# Reading a minibinder's interface with a fucolectin domain, mutant by mutant

The starting design is a 63-residue minibinder whose two helices lie across loops and short helices of its target, a fucolectin tachylectin-4 pentraxin-1 domain-containing protein from Euteleostomi. All structures and binding effects here are computed, not measured, and may be mistaken.

Target: MKLLLLAVLVWTASDEASADKNLALQGRATMSSIFKDTESHWGYLGMAINAIDGNPDTDYYHGSCFHTHTELSPWWRVDLLRSYRISRITITNRGDCCRSRINGAEILVGDSLTNNGNNNPRCAVVTSLPDGGTQTYYCRNMVGRYVNIVLTGKTECLHLCEVQVFGENLPNEHPCF

Starting design: GISLKELKEEFSSIAQQKLISIEMAQAQAGVEERKELREEKKELIKEMKEYLDKLDKEIKKEE

Structure prediction before any mutation:
């Protein structure tokens, strides 16, 4: 019984500890601007929260994607509410049009809000994605509270339909006595 | 009194206010409530789009 319980606990704990929990779902998102669509009924459909609400729908008009104005160096950020050791980040591109607007976007991970978090270390660069495509980028266990996506130096609009952030808690360094 | 174009504009404004309210609530919600609000948002968008599309058809008939 003790050996069986130990084996079950180890096996179960390993599976649950390695489960791919999306840290962004509990986070808070913001962005450099929000696109106002003057040609539709909605006006402001592309709010920052749309990329972290767990809705992977890639049709912007279903309210599933964030969307900035066309501007220099547009950016989106999720605050994970504390620092994590980030293993990987998965993004889902807009599917109803405009796949190349994401090209060259930088995925940044760090603890600083200097320059809106856009000075944090780079995890990856998005080279290209198909319409509605999903891609995972490995961050080699970078530590950060903030994940930014930015089109540095480009005048463009930024839109994505889902951003998923996977990682693990940092150890508690200062227990209360 | 109110034209179909004015009715559409008023309804669109109310629709956008409701959508913003849901998204603001999502921003402050925990994971489980955020999921419920996500489904509410999807239904709101679907229902309001259907109604506004019907208004657009009626406006085109009057033009």

At one end of the site, binder Gln16, Ile45 and Met48 surround target Trp42. In the middle, binder Glu23 rests against target Met47 and Ile49. At the other end, binder Arg34 and Arg38 hydrogen-bond to the target's backbone.

Every mutation is in the binder, and each mutant is built on and compared with the baseline, the best design so far.

## 1. Leu19 to Ala, Asp53 to Ala

Is predicted binding preserved, improved or reduced by these alanines?

Result: Reduced. The mutant cannot be placed reliably on the target. Leu19 only grazes target Trp42, Tyr44 and Leu45, and binder Asp53 only grazes target His41, so the old contacts don't readily explain the loss.

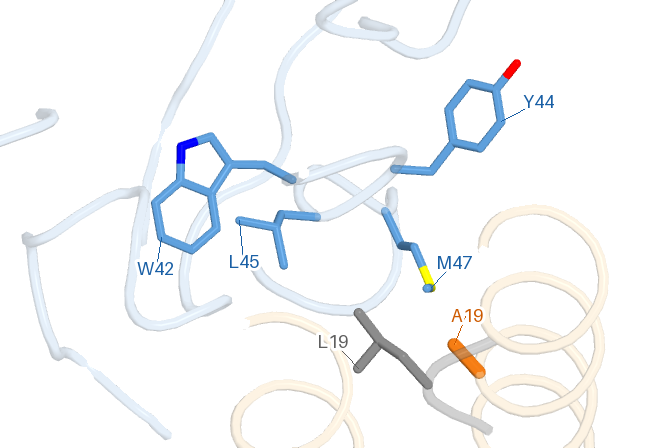
Leu19 to Ala near target Trp42, Tyr44 and Leu45, with the old side chain gray, the new one orange and target residues blue. Throughout, dashed lines are the polar contacts of just the one model drawn; a bond that most other predictions lack is treated as absent in the text.

## 2. Ile45 to Pro

Does the proline mutant gain or lose predicted affinity?

Result: It loses affinity in the model. Ile45 sits against target Trp42 and Leu45, whereas proline yields no dependable pose. Lacking a backbone NH, proline probably distorts the second helix.

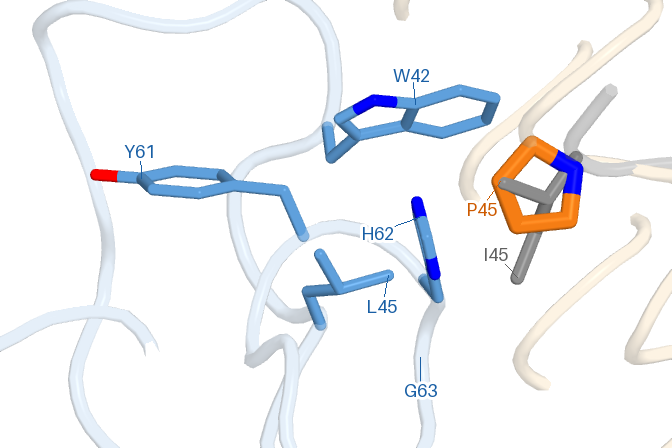
Ile45 to Pro, overlaid on the earlier design's pose, near target Trp42, Leu45 and His62.

## 3. Ile45 to Leu

What's the verdict on leucine here?

Result: Neutral, with predicted binding about the same. Leucine keeps the contacts with target Trp42 and Leu45 and adds His62, while binder Gln16 loses its hydrogen bond to the Trp42 backbone. Either hydrophobic side chain seems to fit, and Ile45 stays.

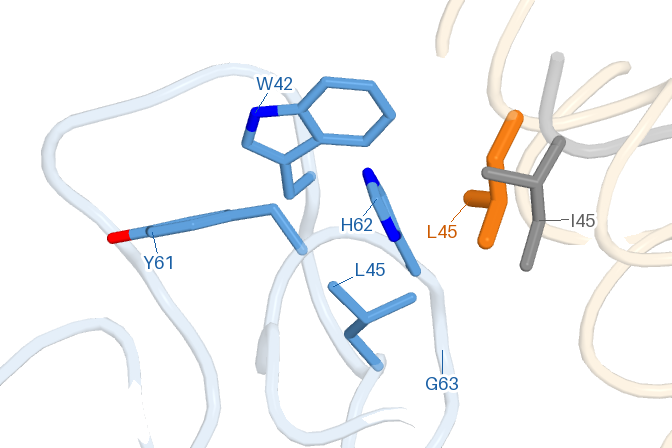
Ile45 to Leu beside target Trp42, Leu45 and His62.

## 4. Glu23 to Asp, Ala27 to Asn

Keep or toss this pair, binding-wise?

Result: Keep. Predicted binding improves greatly, making this the baseline. Asp23 retains glutamate's contacts with target Met47 and Ile49. Where alanine hardly reaches, Asn27 presses against target Arg28 and Ile49 and hydrogen-bonds to the backbone of target Ala29.

Binder Gln26 now meets target Ile49, and binder Arg34 adds a bond to the backbone of target Ile52. The pair may seat this end more snugly, though neither mutation can be credited alone.

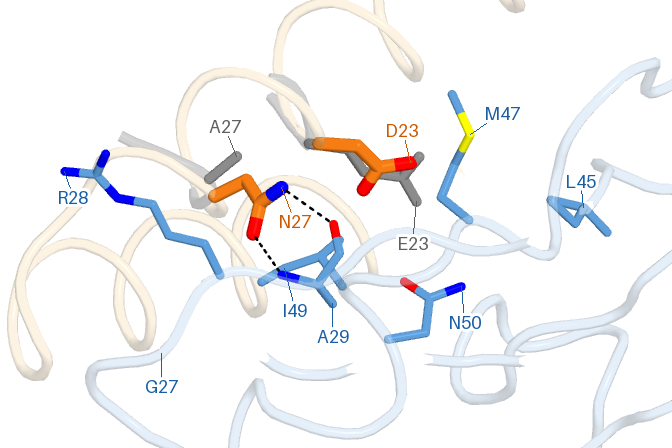
Glu23 to Asp and Ala27 to Asn, with target Arg28, Ala29, Met47 and Ile49.

## 5. Asp56 to Ala

Does alanine preserve, improve or reduce predicted binding?

Result: Preserved. In the baseline, Asp56 only brushes target His41, and alanine makes no lasting contact, so there is apparently little to lose. Asp56 stays.

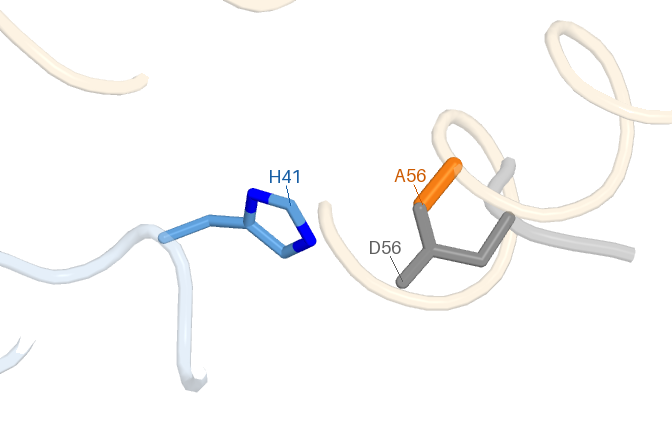
Asp56 to Ala near target His41.

## 6. Met24 to Ala

Is predicted affinity gained or lost by trimming this methionine?

Result: Neither. Position 24 has no stable target contact before or after. Binder Leu19 slips off target Trp42 without evident cost, and the baseline stands.

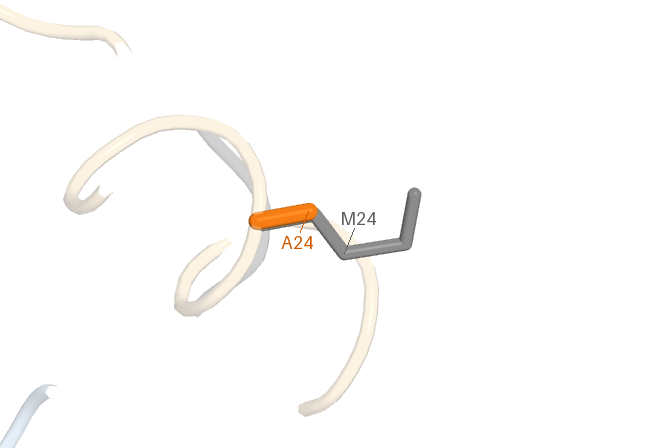
Met24 to Ala, with no target residue near enough to draw.

## 7. Gln16 to Tyr, Asp53 to Tyr

What's the verdict on two tyrosines?

Result: Unfavourable, with much weaker predicted binding. Gln16 lies against target Trp42, but Tyr16 lies against target Gly43 and Tyr44. Tyr53 gives up aspartate's faint contact with target His41.

Binder Leu19 also leaves Trp42, and binder Lys41 loses its bond to the backbone of target Gly63. Added bulk may unseat the helices, but either tyrosine could be responsible.

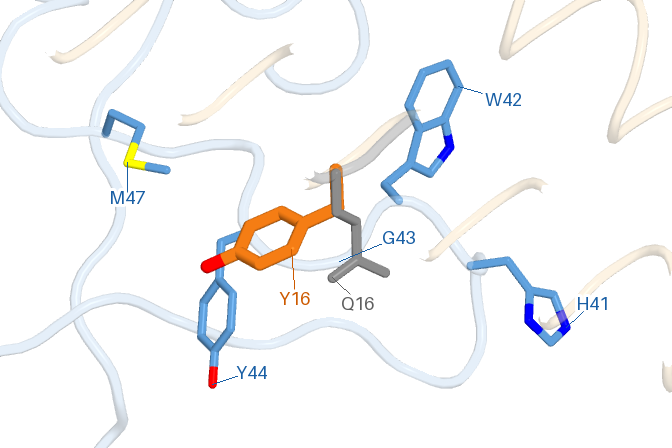
Gln16 to Tyr beside target Trp42, Gly43 and Tyr44.

## 8. Lys49 to Ser

Serine for lysine: keep or toss?

Result: Keep. Modelled binding improves, and Ser49 joins the baseline. Lysine scarcely meets target Trp42, whereas serine hydrogen-bonds to it. Binder Leu44 also settles against Trp42, and binder Gln16 bonds to the backbone of target Gly43 and Tyr44. A small polar side chain probably lets this loop nestle closer.

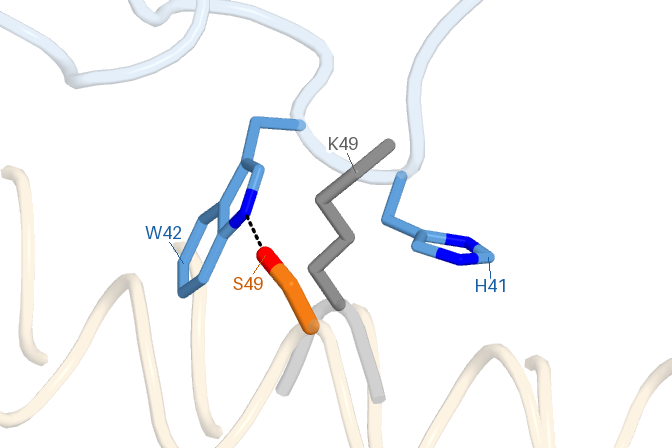
Lys49 to Ser with target His41 and Trp42.

## 9. Asn27 to Trp

Is predicted binding preserved, improved or reduced with tryptophan?

Result: Reduced. Trp27 still touches target Arg28 but loses target Ile49 and the Ala29 backbone bond. Binder Arg34 and Lys41 also shed bonds to the target backbone. The ring seems too large for a spot that suits a compact amide.

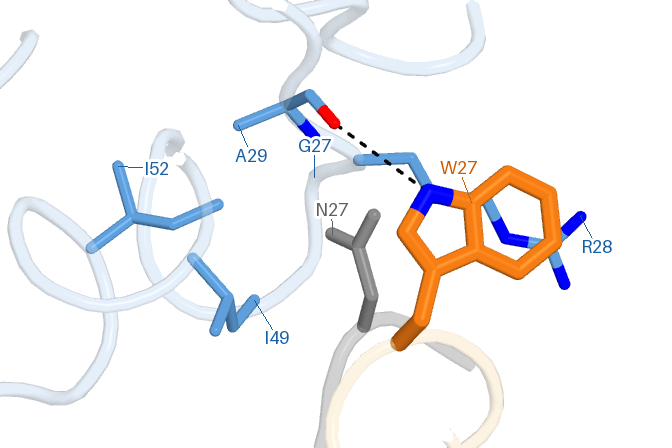
Asn27 to Trp with target Arg28, Ala29 and Ile49.

## 10. Arg34 to Ile

Does this mutant gain or lose predicted affinity?

Result: It loses a great deal, and no reliable bound arrangement emerges. Arg34 hydrogen-bonds to the backbone of target Ala24, Leu25, Gly27 and Ile52. Isoleucine's short, nonpolar side chain can make none of those bonds, which likely removes an anchor.

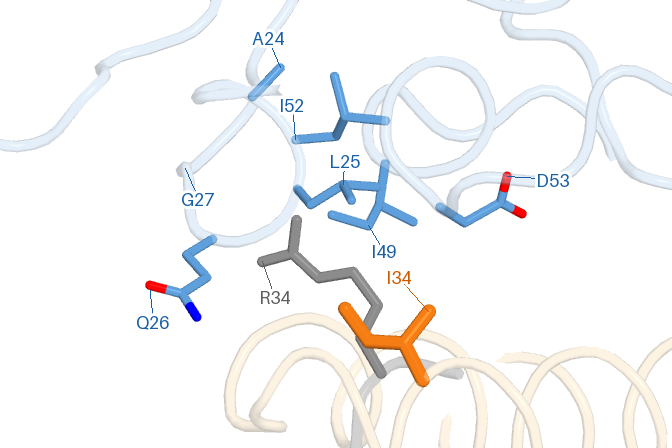
Arg34 to Ile among target Ala24, Leu25, Gly27 and Ile52.

## 11. Asp23 to Pro, Asp53 to Tyr

What's the verdict on replacing these aspartates?

Result: Unfavourable, with weaker computed binding. Pro23 keeps target Met47 but loses Ile49. Binder Asp53 hydrogen-bonds to target His41 in this baseline, while Tyr53 has no lasting contact. Binder Gln16 also switches backbone partners. Helix strain, the missing His41 bonds or both could be the cause.

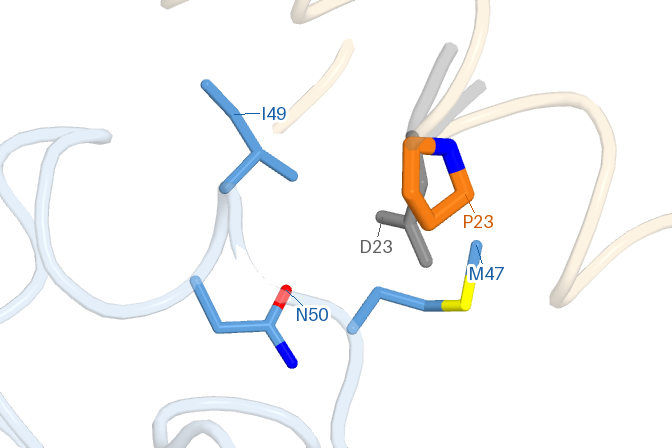
Asp23 to Pro with target Met47, Ile49 and Asn50.

## 12. Asp23 to Glu, Leu44 to Ala

Keep or toss this combination?

Result: Toss. Predicted binding worsens sharply. Glu23 still meets target Met47 and Ile49, but binder Asn27 loses its packing and its bond to target Ala29, bonding through its own backbone to target Arg28 instead. Ala44 retains little of leucine's contact with target Trp42, so both ends of the site may suffer.

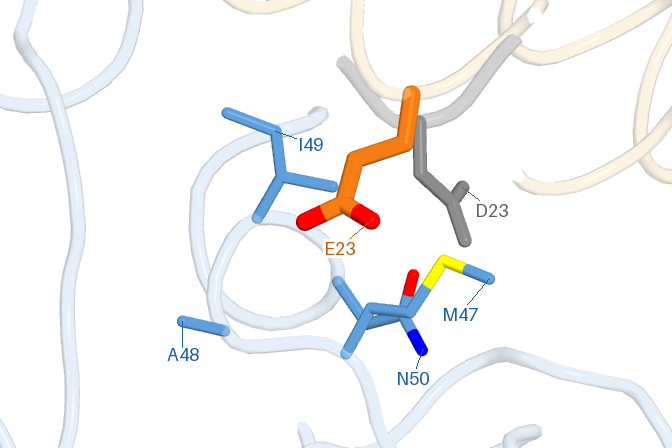
Asp23 to Glu with target Met47 and Ile49.

## 13. Gln28 to Lys, Lys42 to Ile

Do these swaps preserve, improve or reduce predicted binding?

Result: Preserved, and neither is carried forward. Lys28 drops glutamine's hydrogen bond to target Arg28, suggesting that it is dispensable. Position 42 only skims target Asn55 either way. Binder Lys41 trades target Gly63 for a salt bridge with target Asp53.

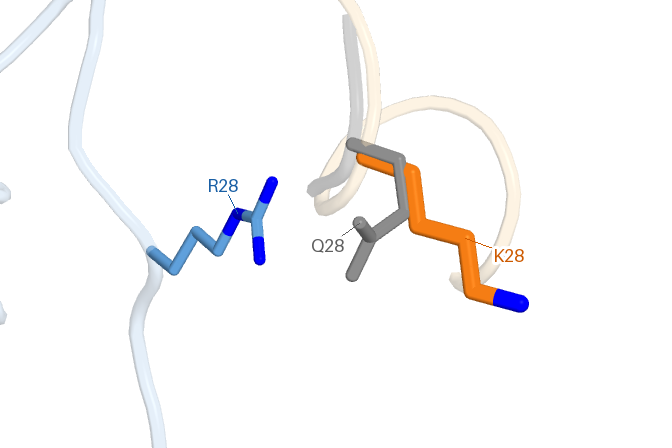
Gln28 to Lys near target Arg28.

## 14. Lys35 to Glu, Arg38 to Leu

Does predicted affinity rise or fall with this pair?

Result: Neither, so the baseline stands. Position 35 stays clear of the target. Leu38 forfeits arginine's bonds to the backbone of target Asp53 and Gly54 but still leans on target Asp53 and Asn55. Those bonds appear less important than Arg34's.

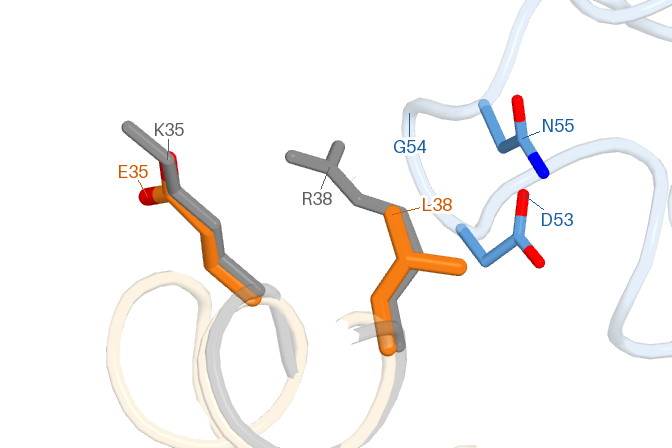
Arg38 to Leu and Lys35 to Glu, with target Asp53, Gly54 and Asn55.

## 15. Asp23 to Leu, Gln28 to Asp

What's the verdict on these two together?

Result: Unfavourable, with weaker binding expected. Leu23 keeps target Met47 and Ile49, while Asp28 loses the bond to target Arg28. As in mutant 12, binder Asn27 loses its packing and its bond to target Ala29. A bulkier residue at 23 may dislodge it, although neither mutant isolates that effect.

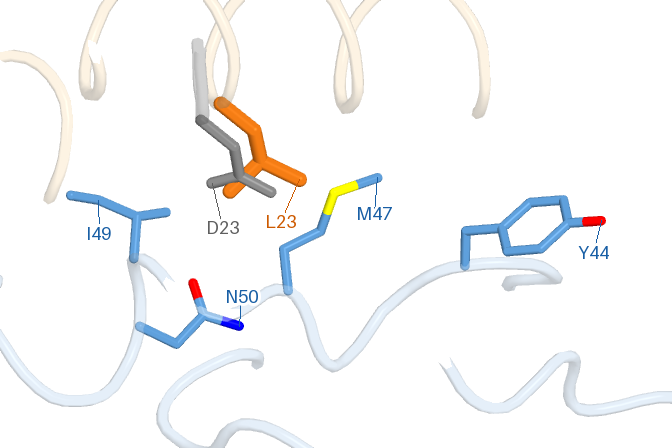
Asp23 to Leu with target Tyr44, Met47 and Ile49.

## 16. Arg38 to Met, Leu52 to Ala

Binding-wise, keep or toss?

Result: Toss. Modelled binding worsens. Met38 loses arginine's backbone bonds but touches target Asp53 and Asn55, and Ala52 still touches target His41. Binder Leu44 and Ser49 lose their hold on target Trp42. Since mutant 14 tolerates similar contacts at 38, Ala52 is the likelier culprit, though untested alone.

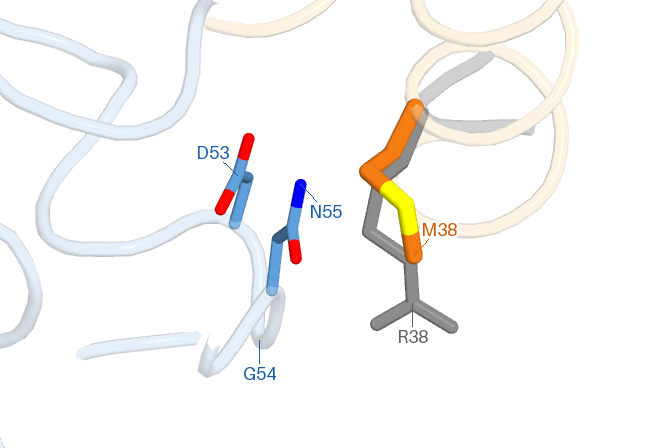
Arg38 to Met with target Asp53, Gly54 and Asn55.

## 17. Arg38 to Leu, Met48 to Gly

Is predicted binding preserved, improved or reduced following these mutations?

Result: Improved, and both join the baseline. Leu38 keeps only the contact with target Asn55. Gly48 has little of methionine's contact with target Trp42, and binder Ile45 leaves that ring too. These losses don't explain the gain, and neither mutation is tested alone.

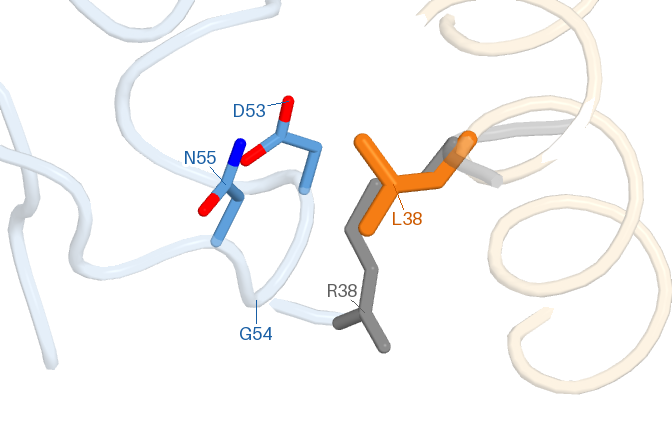
Arg38 to Leu with target Asp53, Gly54 and Asn55.

## What this target wants

Mutant 17 is the best overall, with far better predicted binding than the start. It carries Asp23, Asn27, Leu38, Gly48 and Ser49.

Final design: GISLKELKEEFSSIAQQKLISIDMAQNQAGVEERKELLEEKKELIKEGSEYLDKLDKEIKKEE

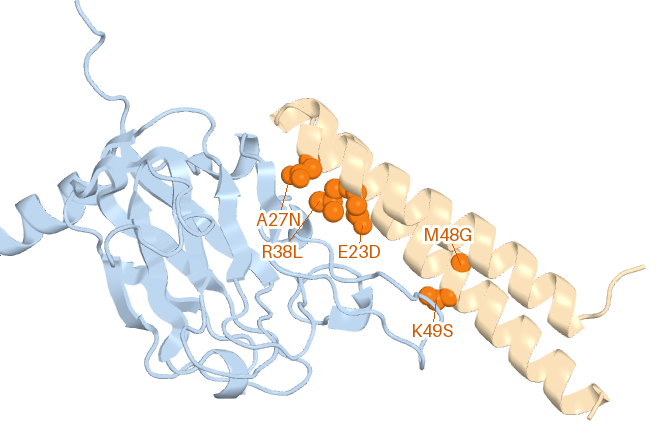
The final complex, with the target pale blue, the binder pale orange and side chains that differ from the start as orange spheres.

The predictions favour polar side chains that reach the target's backbone, above all binder Arg34. They also favour a compact Asn27 bonding to target Ala29, paired with a short Asp23 against target Met47 and Ile49.

Around target Trp42, they favour a small hydrogen-bonding Ser49, accompanied by binder Leu19 and Leu44 on the ring and Gln16 along the neighbouring backbone. Binder position 45 suits isoleucine or leucine against target Leu45, while binder Leu52 and Asp53 hold target His41. Binder positions 24, 35, 38, 42 and 56 look more forgiving.

The predictions argue against replacing Arg34 with a short hydrophobe, crowding position 27 or putting proline in the helices. On the less certain evidence of paired mutations, they also disfavour larger residues at 23, tyrosines at 16 and 53, and trimming the interface leucines to alanine.